Mutating an antibody Fv against the RNA polymerase alpha C-terminal domain

The binder covered a surface made of two stretches of the target: the start of a helix bearing a lysine, a proline and an arginine, and a loop containing a histidine and two glycines, together with the helix ends on either side of it. The target was an RNA polymerase alpha subunit C-terminal domain-containing protein from Bacillaceae. All structures and binding outcomes described here were computed, and none was measured.

Target sequence: MTNHSDFQKILAKPAQRALAGANIETLEQLSKYSEAEIMELHGIGQNAFKKLQEALSDNGLSFALKK

Starting Fv: VH: QVQLQESGAGLVKPSETLSLTCGVAGGSISNYLWSWIRQPPGKGLEWIGEIKGSGSTLYNPSLKSRVTISVDTSKSQFSLKLSSVTAADTAVYYCARGRYGDEDYRILDYWGQGTLVTVSS VL: DIQMTQSPSILSASVGDRVTITCRASQSIENFLAWYQQKPGKAPTLVIYDASTLQSGVPSRFSGTESGTEFTLTISSLQPDDFATYYCQQSYDLVFTFGQGTKLEIK

Residues are numbered sequentially along each chain, not by an antibody scheme. In the starting model, heavy CDR-H2 surrounded target H42 with E50, K52, S56 and L58. In CDR-H3, heavy Y100 lay along target G43, I44 and G45, while heavy D102 and D104 reached the next helix around target N47 and A48. The light chain covered target K13, P14 and R17. This design was the first baseline.

The heavy L33S/S56L mutant was predicted to bind much more weakly and was set aside. Heavy S56 had hydrogen-bonded to target H42 and the backbone of target E40, whereas heavy L33, in CDR-H1, only grazed H42. The mutant could not be placed reliably on the target. Replacing a small hydroxyl side chain with leucine plausibly disrupted those bonds, although the two mutations were not separated.

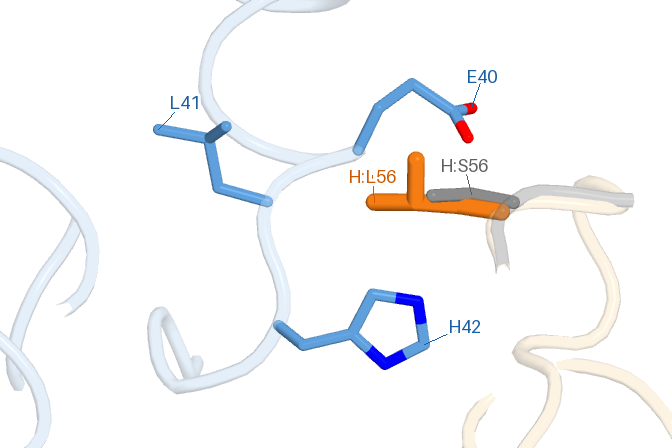
Heavy S56L laid onto the earlier design's pose, with the old side chain gray, the new one orange and target E40, L41 and H42 blue. Throughout, dashed lines are the polar contacts of just the one model drawn; the description keeps to bonds found in a majority of the models.

Light L94F, in CDR-L3, was predicted to bind more tightly and became the baseline. The leucine had made only glancing contact with target P14, R17, A18, H42 and G43. The phenylalanine rested against R17 and H42, suggesting that the larger ring spanned the two stretches of the site. Elsewhere, light E30 gained a salt bridge to target K13, and heavy T57 lost its backbone hydrogen bond to target H42.

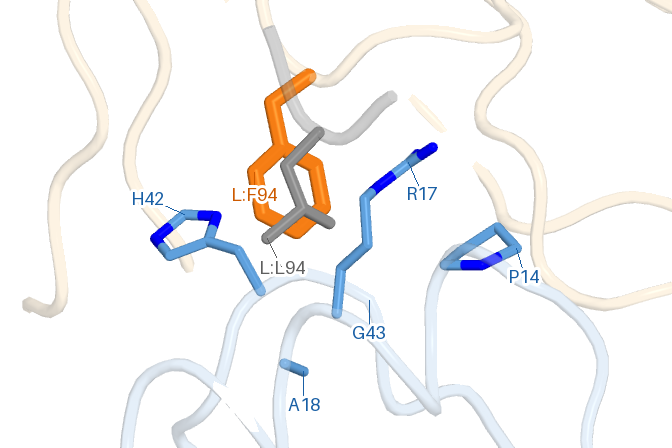
Light L94F beside target P14, R17, A18, H42 and G43.

Heavy Y105V with light F94L left predicted binding about the same, so the baseline stood. In CDR-H3, heavy Y105 had leaned on target P14, which the valine scarcely reached. The restored light L94 gave up the ring's contacts with target R17 and H42, and the salt bridge from light E30 to target K13 disappeared. These losses did not explain the unchanged outcome, and the two mutations may have offset each other.

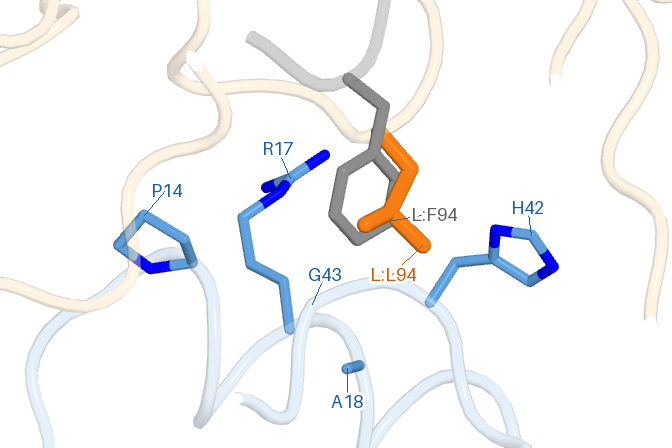
Light F94L with target P14, R17, A18, H42 and G43.

Tighter binding was predicted for light F32Y/Y92E, and both mutations were carried forward. In CDR-L3, light Y92 had lain against target K13 and hydrogen-bonded to it. The glutamate gave up those contacts, kept the backbone hydrogen bond to target R17 and added a salt bridge to that arginine. At light 32, in CDR-L1, neither ring held a steady contact in this comparison. Charge pairing was a reasonable explanation, but neither mutation was tested alone.

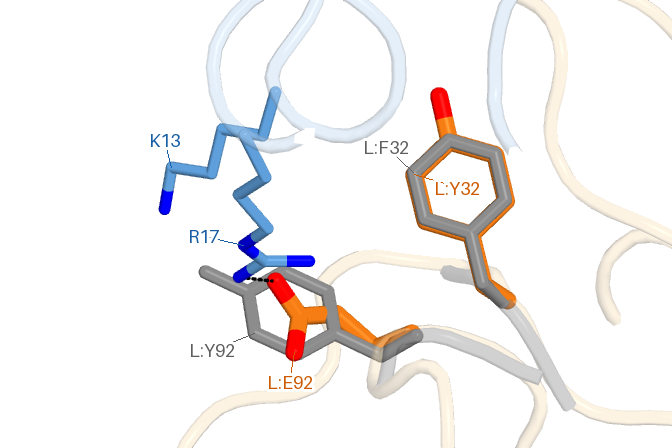
Light F32Y/Y92E with target K13 and R17.

Heavy K52R was predicted to bind far more weakly and was dropped. The lysine had hydrogen-bonded to the backbone of target M39 and L41 while lying against H42. Arginine kept the M39 bond and the H42 contact and touched target E40, but lost the L41 bond. Heavy E103 also left target A12, while heavy S54 and light E30 gained contacts. Since the charge was unchanged, the broad guanidinium group probably suited these backbone carbonyls less well than lysine's compact amine.

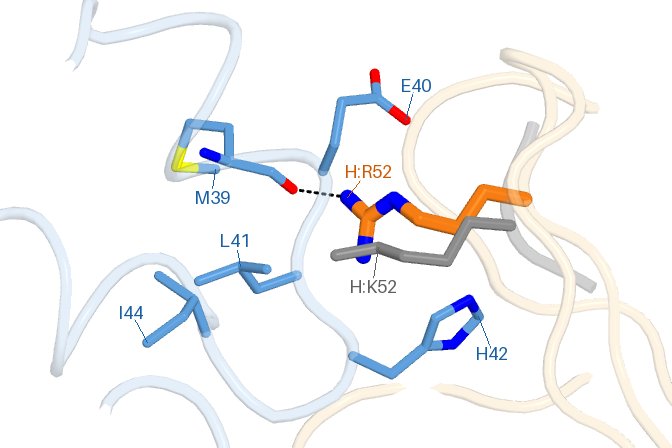
Heavy K52R among target M39, E40, L41, H42 and I44.

For heavy L33V/S54N the prediction was weaker binding, and the baseline was retained. The shorter heavy V33 lost the leucine's faint contact with target H42. Heavy N54 stayed against target E40, as serine had, and added a hydrogen bond to the backbone of target M39. Heavy K52 gained a bond to the target I44 backbone, while heavy E103 lost target A12. The added hydrogen bonds brought no net benefit, and the contacts did not show which mutation was costly.

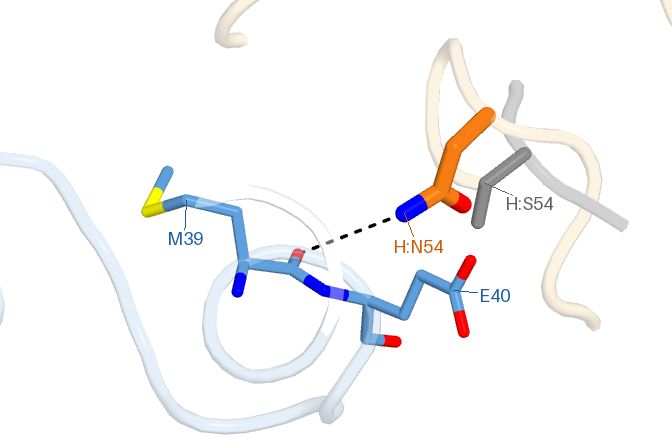
Heavy S54N next to target M39 and E40.

The mutant combining heavy K52N and light E92D was predicted to bind more weakly and was not kept. Heavy N52 still touched target H42 but bonded to the backbone of target E40 in place of M39 and L41. Heavy S56 lost its own bond to that E40 backbone, and heavy D104 gained contact with target N47. Light D92 preserved both interactions with target R17. The contacts pointed toward asparagine's short reach, though a cost from the aspartate could not be excluded.

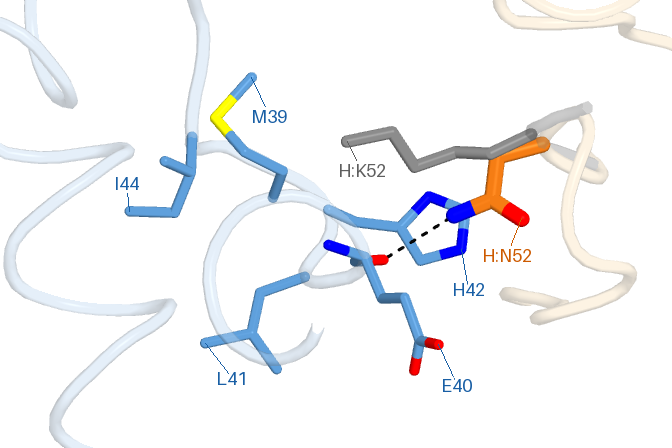
Heavy K52N with target M39, E40, L41, H42 and I44.

With heavy K52I, predicted binding was much weaker, and lysine stayed. No dependable bound arrangement emerged for this mutant. Isoleucine is branched near the backbone and its side chain cannot donate a hydrogen bond, so it presumably could not replace the lysine's bonds to target M39 and L41.

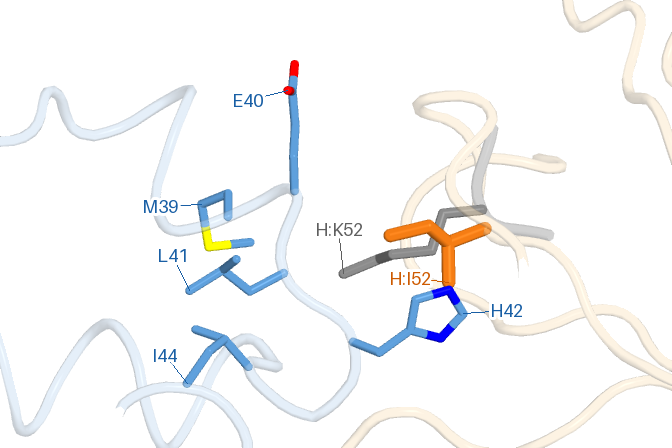
Heavy K52I beside target M39, E40, L41, H42 and I44.

Heavy Y100I was also predicted to bind far more weakly and was discarded. The tyrosine had covered target G43, I44 and G45 and hydrogen-bonded to the G43 backbone, while the mutant's position on the target was uncertain. Glycines leave the main chain exposed, which likely suited a flat ring with a polar tip better than a short, branched hydrocarbon.

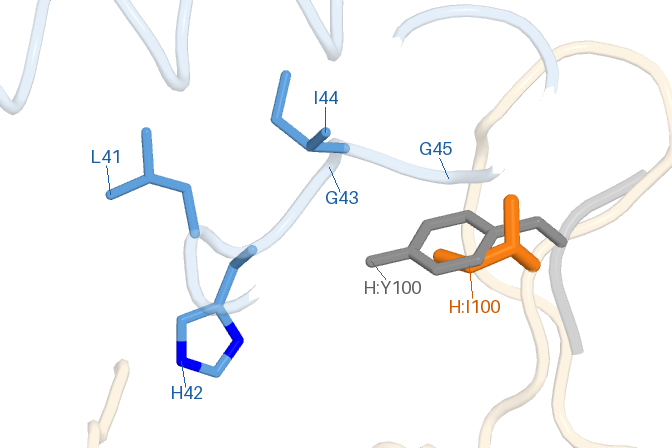
Heavy Y100I along target L41 through G45.

Heavy L58N gave much weaker predicted binding, leaving the baseline unchanged. Both leucine and asparagine sat against target H42. The mutant even gained a hydrogen bond from heavy S54 to target E40 and a contact from light F94 to target H42, so the contacts did not account for the result. One possibility was that this side of the histidine needed a nonpolar neighbour, and that burying an amide there was costly.

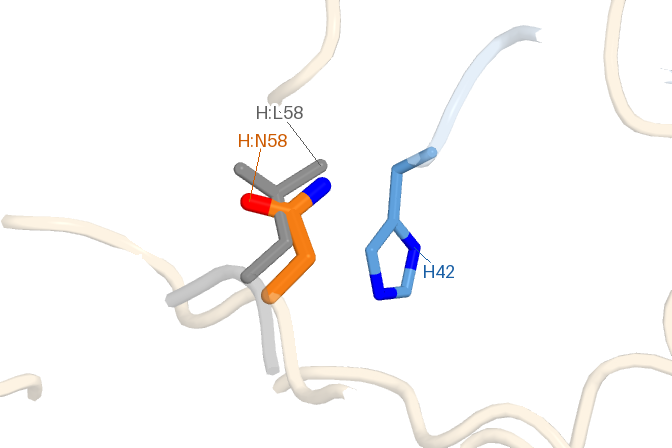
Heavy L58N next to target H42.

The CDR-H3 mutant heavy Y100W/D104G was predicted to bind much more weakly and was not pursued. In the baseline, heavy Y100 covered the glycine loop, and heavy D104 hydrogen-bonded to target N47 and the backbone of target G45 and A48. The mutant yielded no trustworthy complex. Tryptophan may have been too bulky, and glycine removed a polar side chain and may have loosened CDR-H3, but their separate effects were unknown.

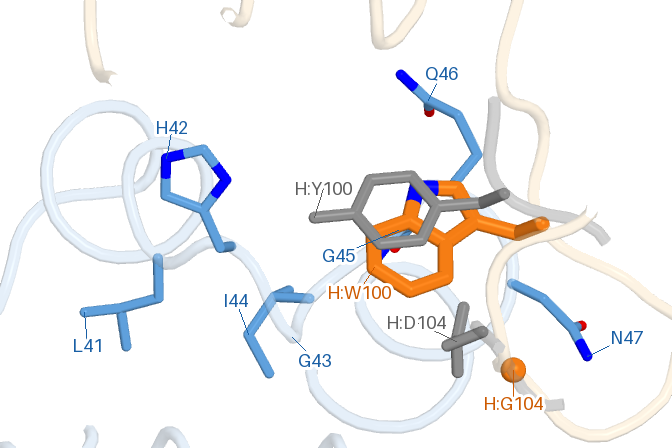
Heavy Y100W/D104G with target L41 through N47.

Light F94L, this time alone, was predicted to bind more tightly, and the reversion entered the baseline. By this stage the phenylalanine had no stable contact with the target, whereas leucine settled against target P14 and R17. Light E92 gained contact with target K13, heavy D104 with target N47, and heavy S54 a hydrogen bond to target E40. Heavy E103 and Y105 lost target A12 and P14, respectively, and light E30 lost its salt bridge. The preferred residue at light 94 had apparently changed once light F32Y/Y92E was in place.

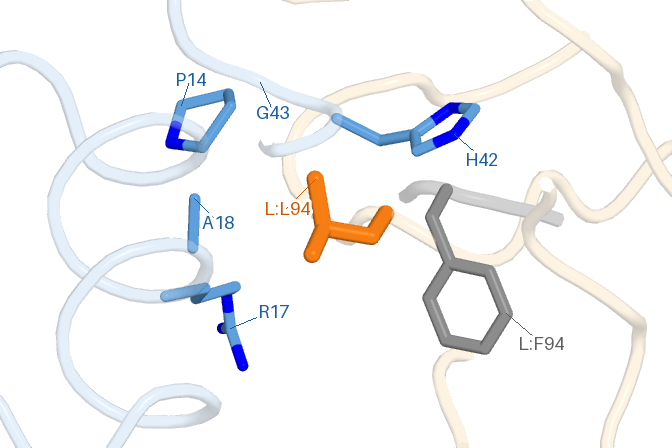
Light F94L among target P14, R17, A18, H42 and G43.

Heavy Y105Q together with light S52T was predicted to bind more tightly, and the pair was adopted. Tyrosine and glutamine at heavy 105 both only brushed target P14, and light 52, in CDR-L2, made no consistent contact as either serine or threonine. The gain appeared at neighbouring heavy D104, which now touched target A15. A small adjustment of CDR-H3 could have been responsible, but the mutated residues' own contacts offered no explanation, and neither could be credited alone.

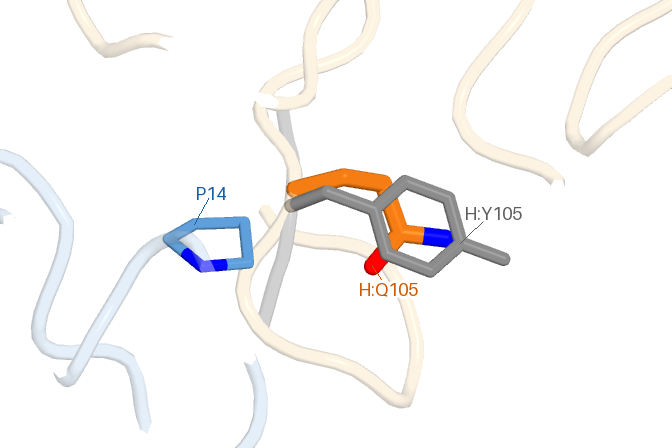
Heavy Y105Q near target P14.

Far weaker binding was predicted for light Y32V/E92D, so the baseline held. Light V32 still met target P14, and light D92 kept the glutamate's contacts with target K13 and R17. Light E30 and L94 gained contacts, but heavy S56 lost its bond to the target E40 backbone, and heavy D104 lost target A15 and its bond to the target G45 backbone. The shorter side chains may have shifted the Fv at the heavy chain's expense. The same S56 bond had been lost in the earlier mutant containing light E92D, though that mutation was never isolated.

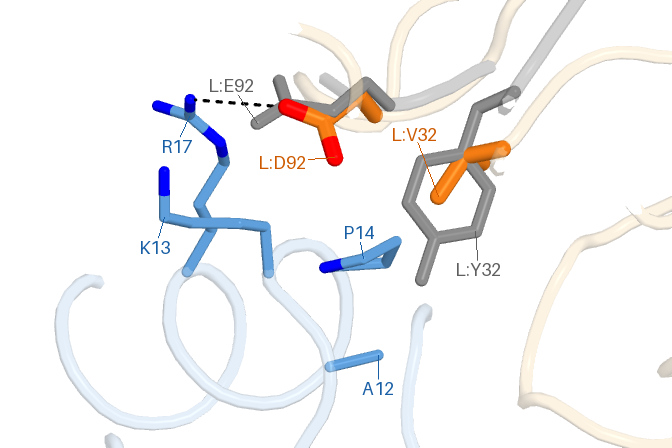
Light Y32V/E92D with target A12, K13, P14 and R17.

Heavy K52L was predicted to bind much more weakly and was left out. Leucine made contact with target E40 and H42 but could not form the lysine's hydrogen bond to the target M39 backbone. The bonds from heavy S54 to target E40 and from heavy D104 to target N47 also went, although heavy T57 and light L94 gained contacts with target H42. Nonpolar contact seemed a poor substitute for the amine.

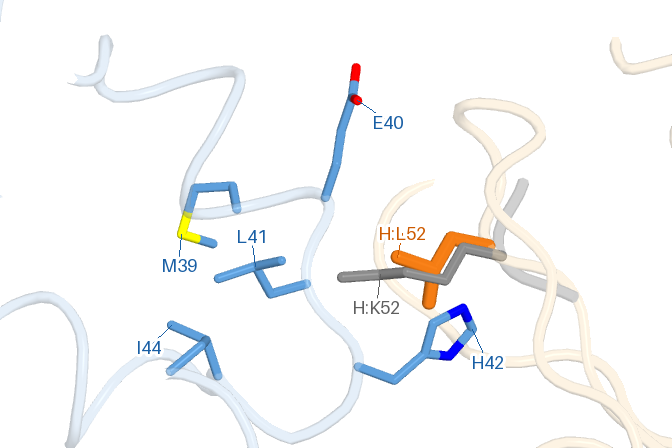
Heavy K52L with target M39, E40, L41, H42 and I44.

The best design overall carried heavy Y105Q and light F32Y/S52T/Y92E, with light 94 back at its original leucine. It was predicted to bind far more tightly than the starting Fv, and its interface was modelled with confidence.

Final Fv: VH: QVQLQESGAGLVKPSETLSLTCGVAGGSISNYLWSWIRQPPGKGLEWIGEIKGSGSTLYNPSLKSRVTISVDTSKSQFSLKLSSVTAADTAVYYCARGRYGDEDQRILDYWGQGTLVTVSS VL: DIQMTQSPSILSASVGDRVTITCRASQSIENYLAWYQQKPGKAPTLVIYDATTLQSGVPSRFSGTESGTEFTLTISSLQPDDFATYYCQQSEDLVFTFGQGTKLEIK

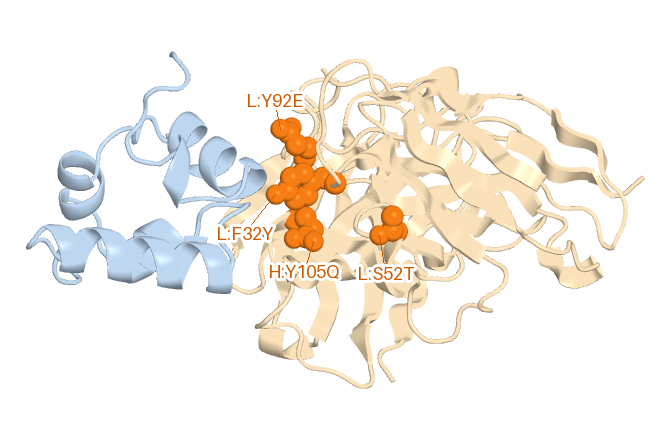
The whole final complex, with the target pale blue, the binder pale orange and the side chains that differ from the start as orange spheres.

Against this target, the predictions favored preserving the heavy chain's hold on the histidine and glycine loop. That meant lysine at heavy 52 to reach the target M39 backbone, nonpolar leucine at heavy 58 beside target H42, and tyrosine at heavy 100 across target G43 to G45. Heavy E50, S54, S56 and D104 supplied the surrounding hydrogen bonds, though none was tested alone. On the light chain, the favored combination placed acidic E92 and D93 at target R17 and aromatic Y32 at target P14. Heavy 105 tolerated losing its ring, and the choice at light 94 depended on the other light-chain residues, with leucine preferred alongside Y32 and E92. The predictions argued against replacing heavy K52, even with arginine, against asparagine at heavy 58 or isoleucine at heavy 100, and against shortening light 32 and 92 together.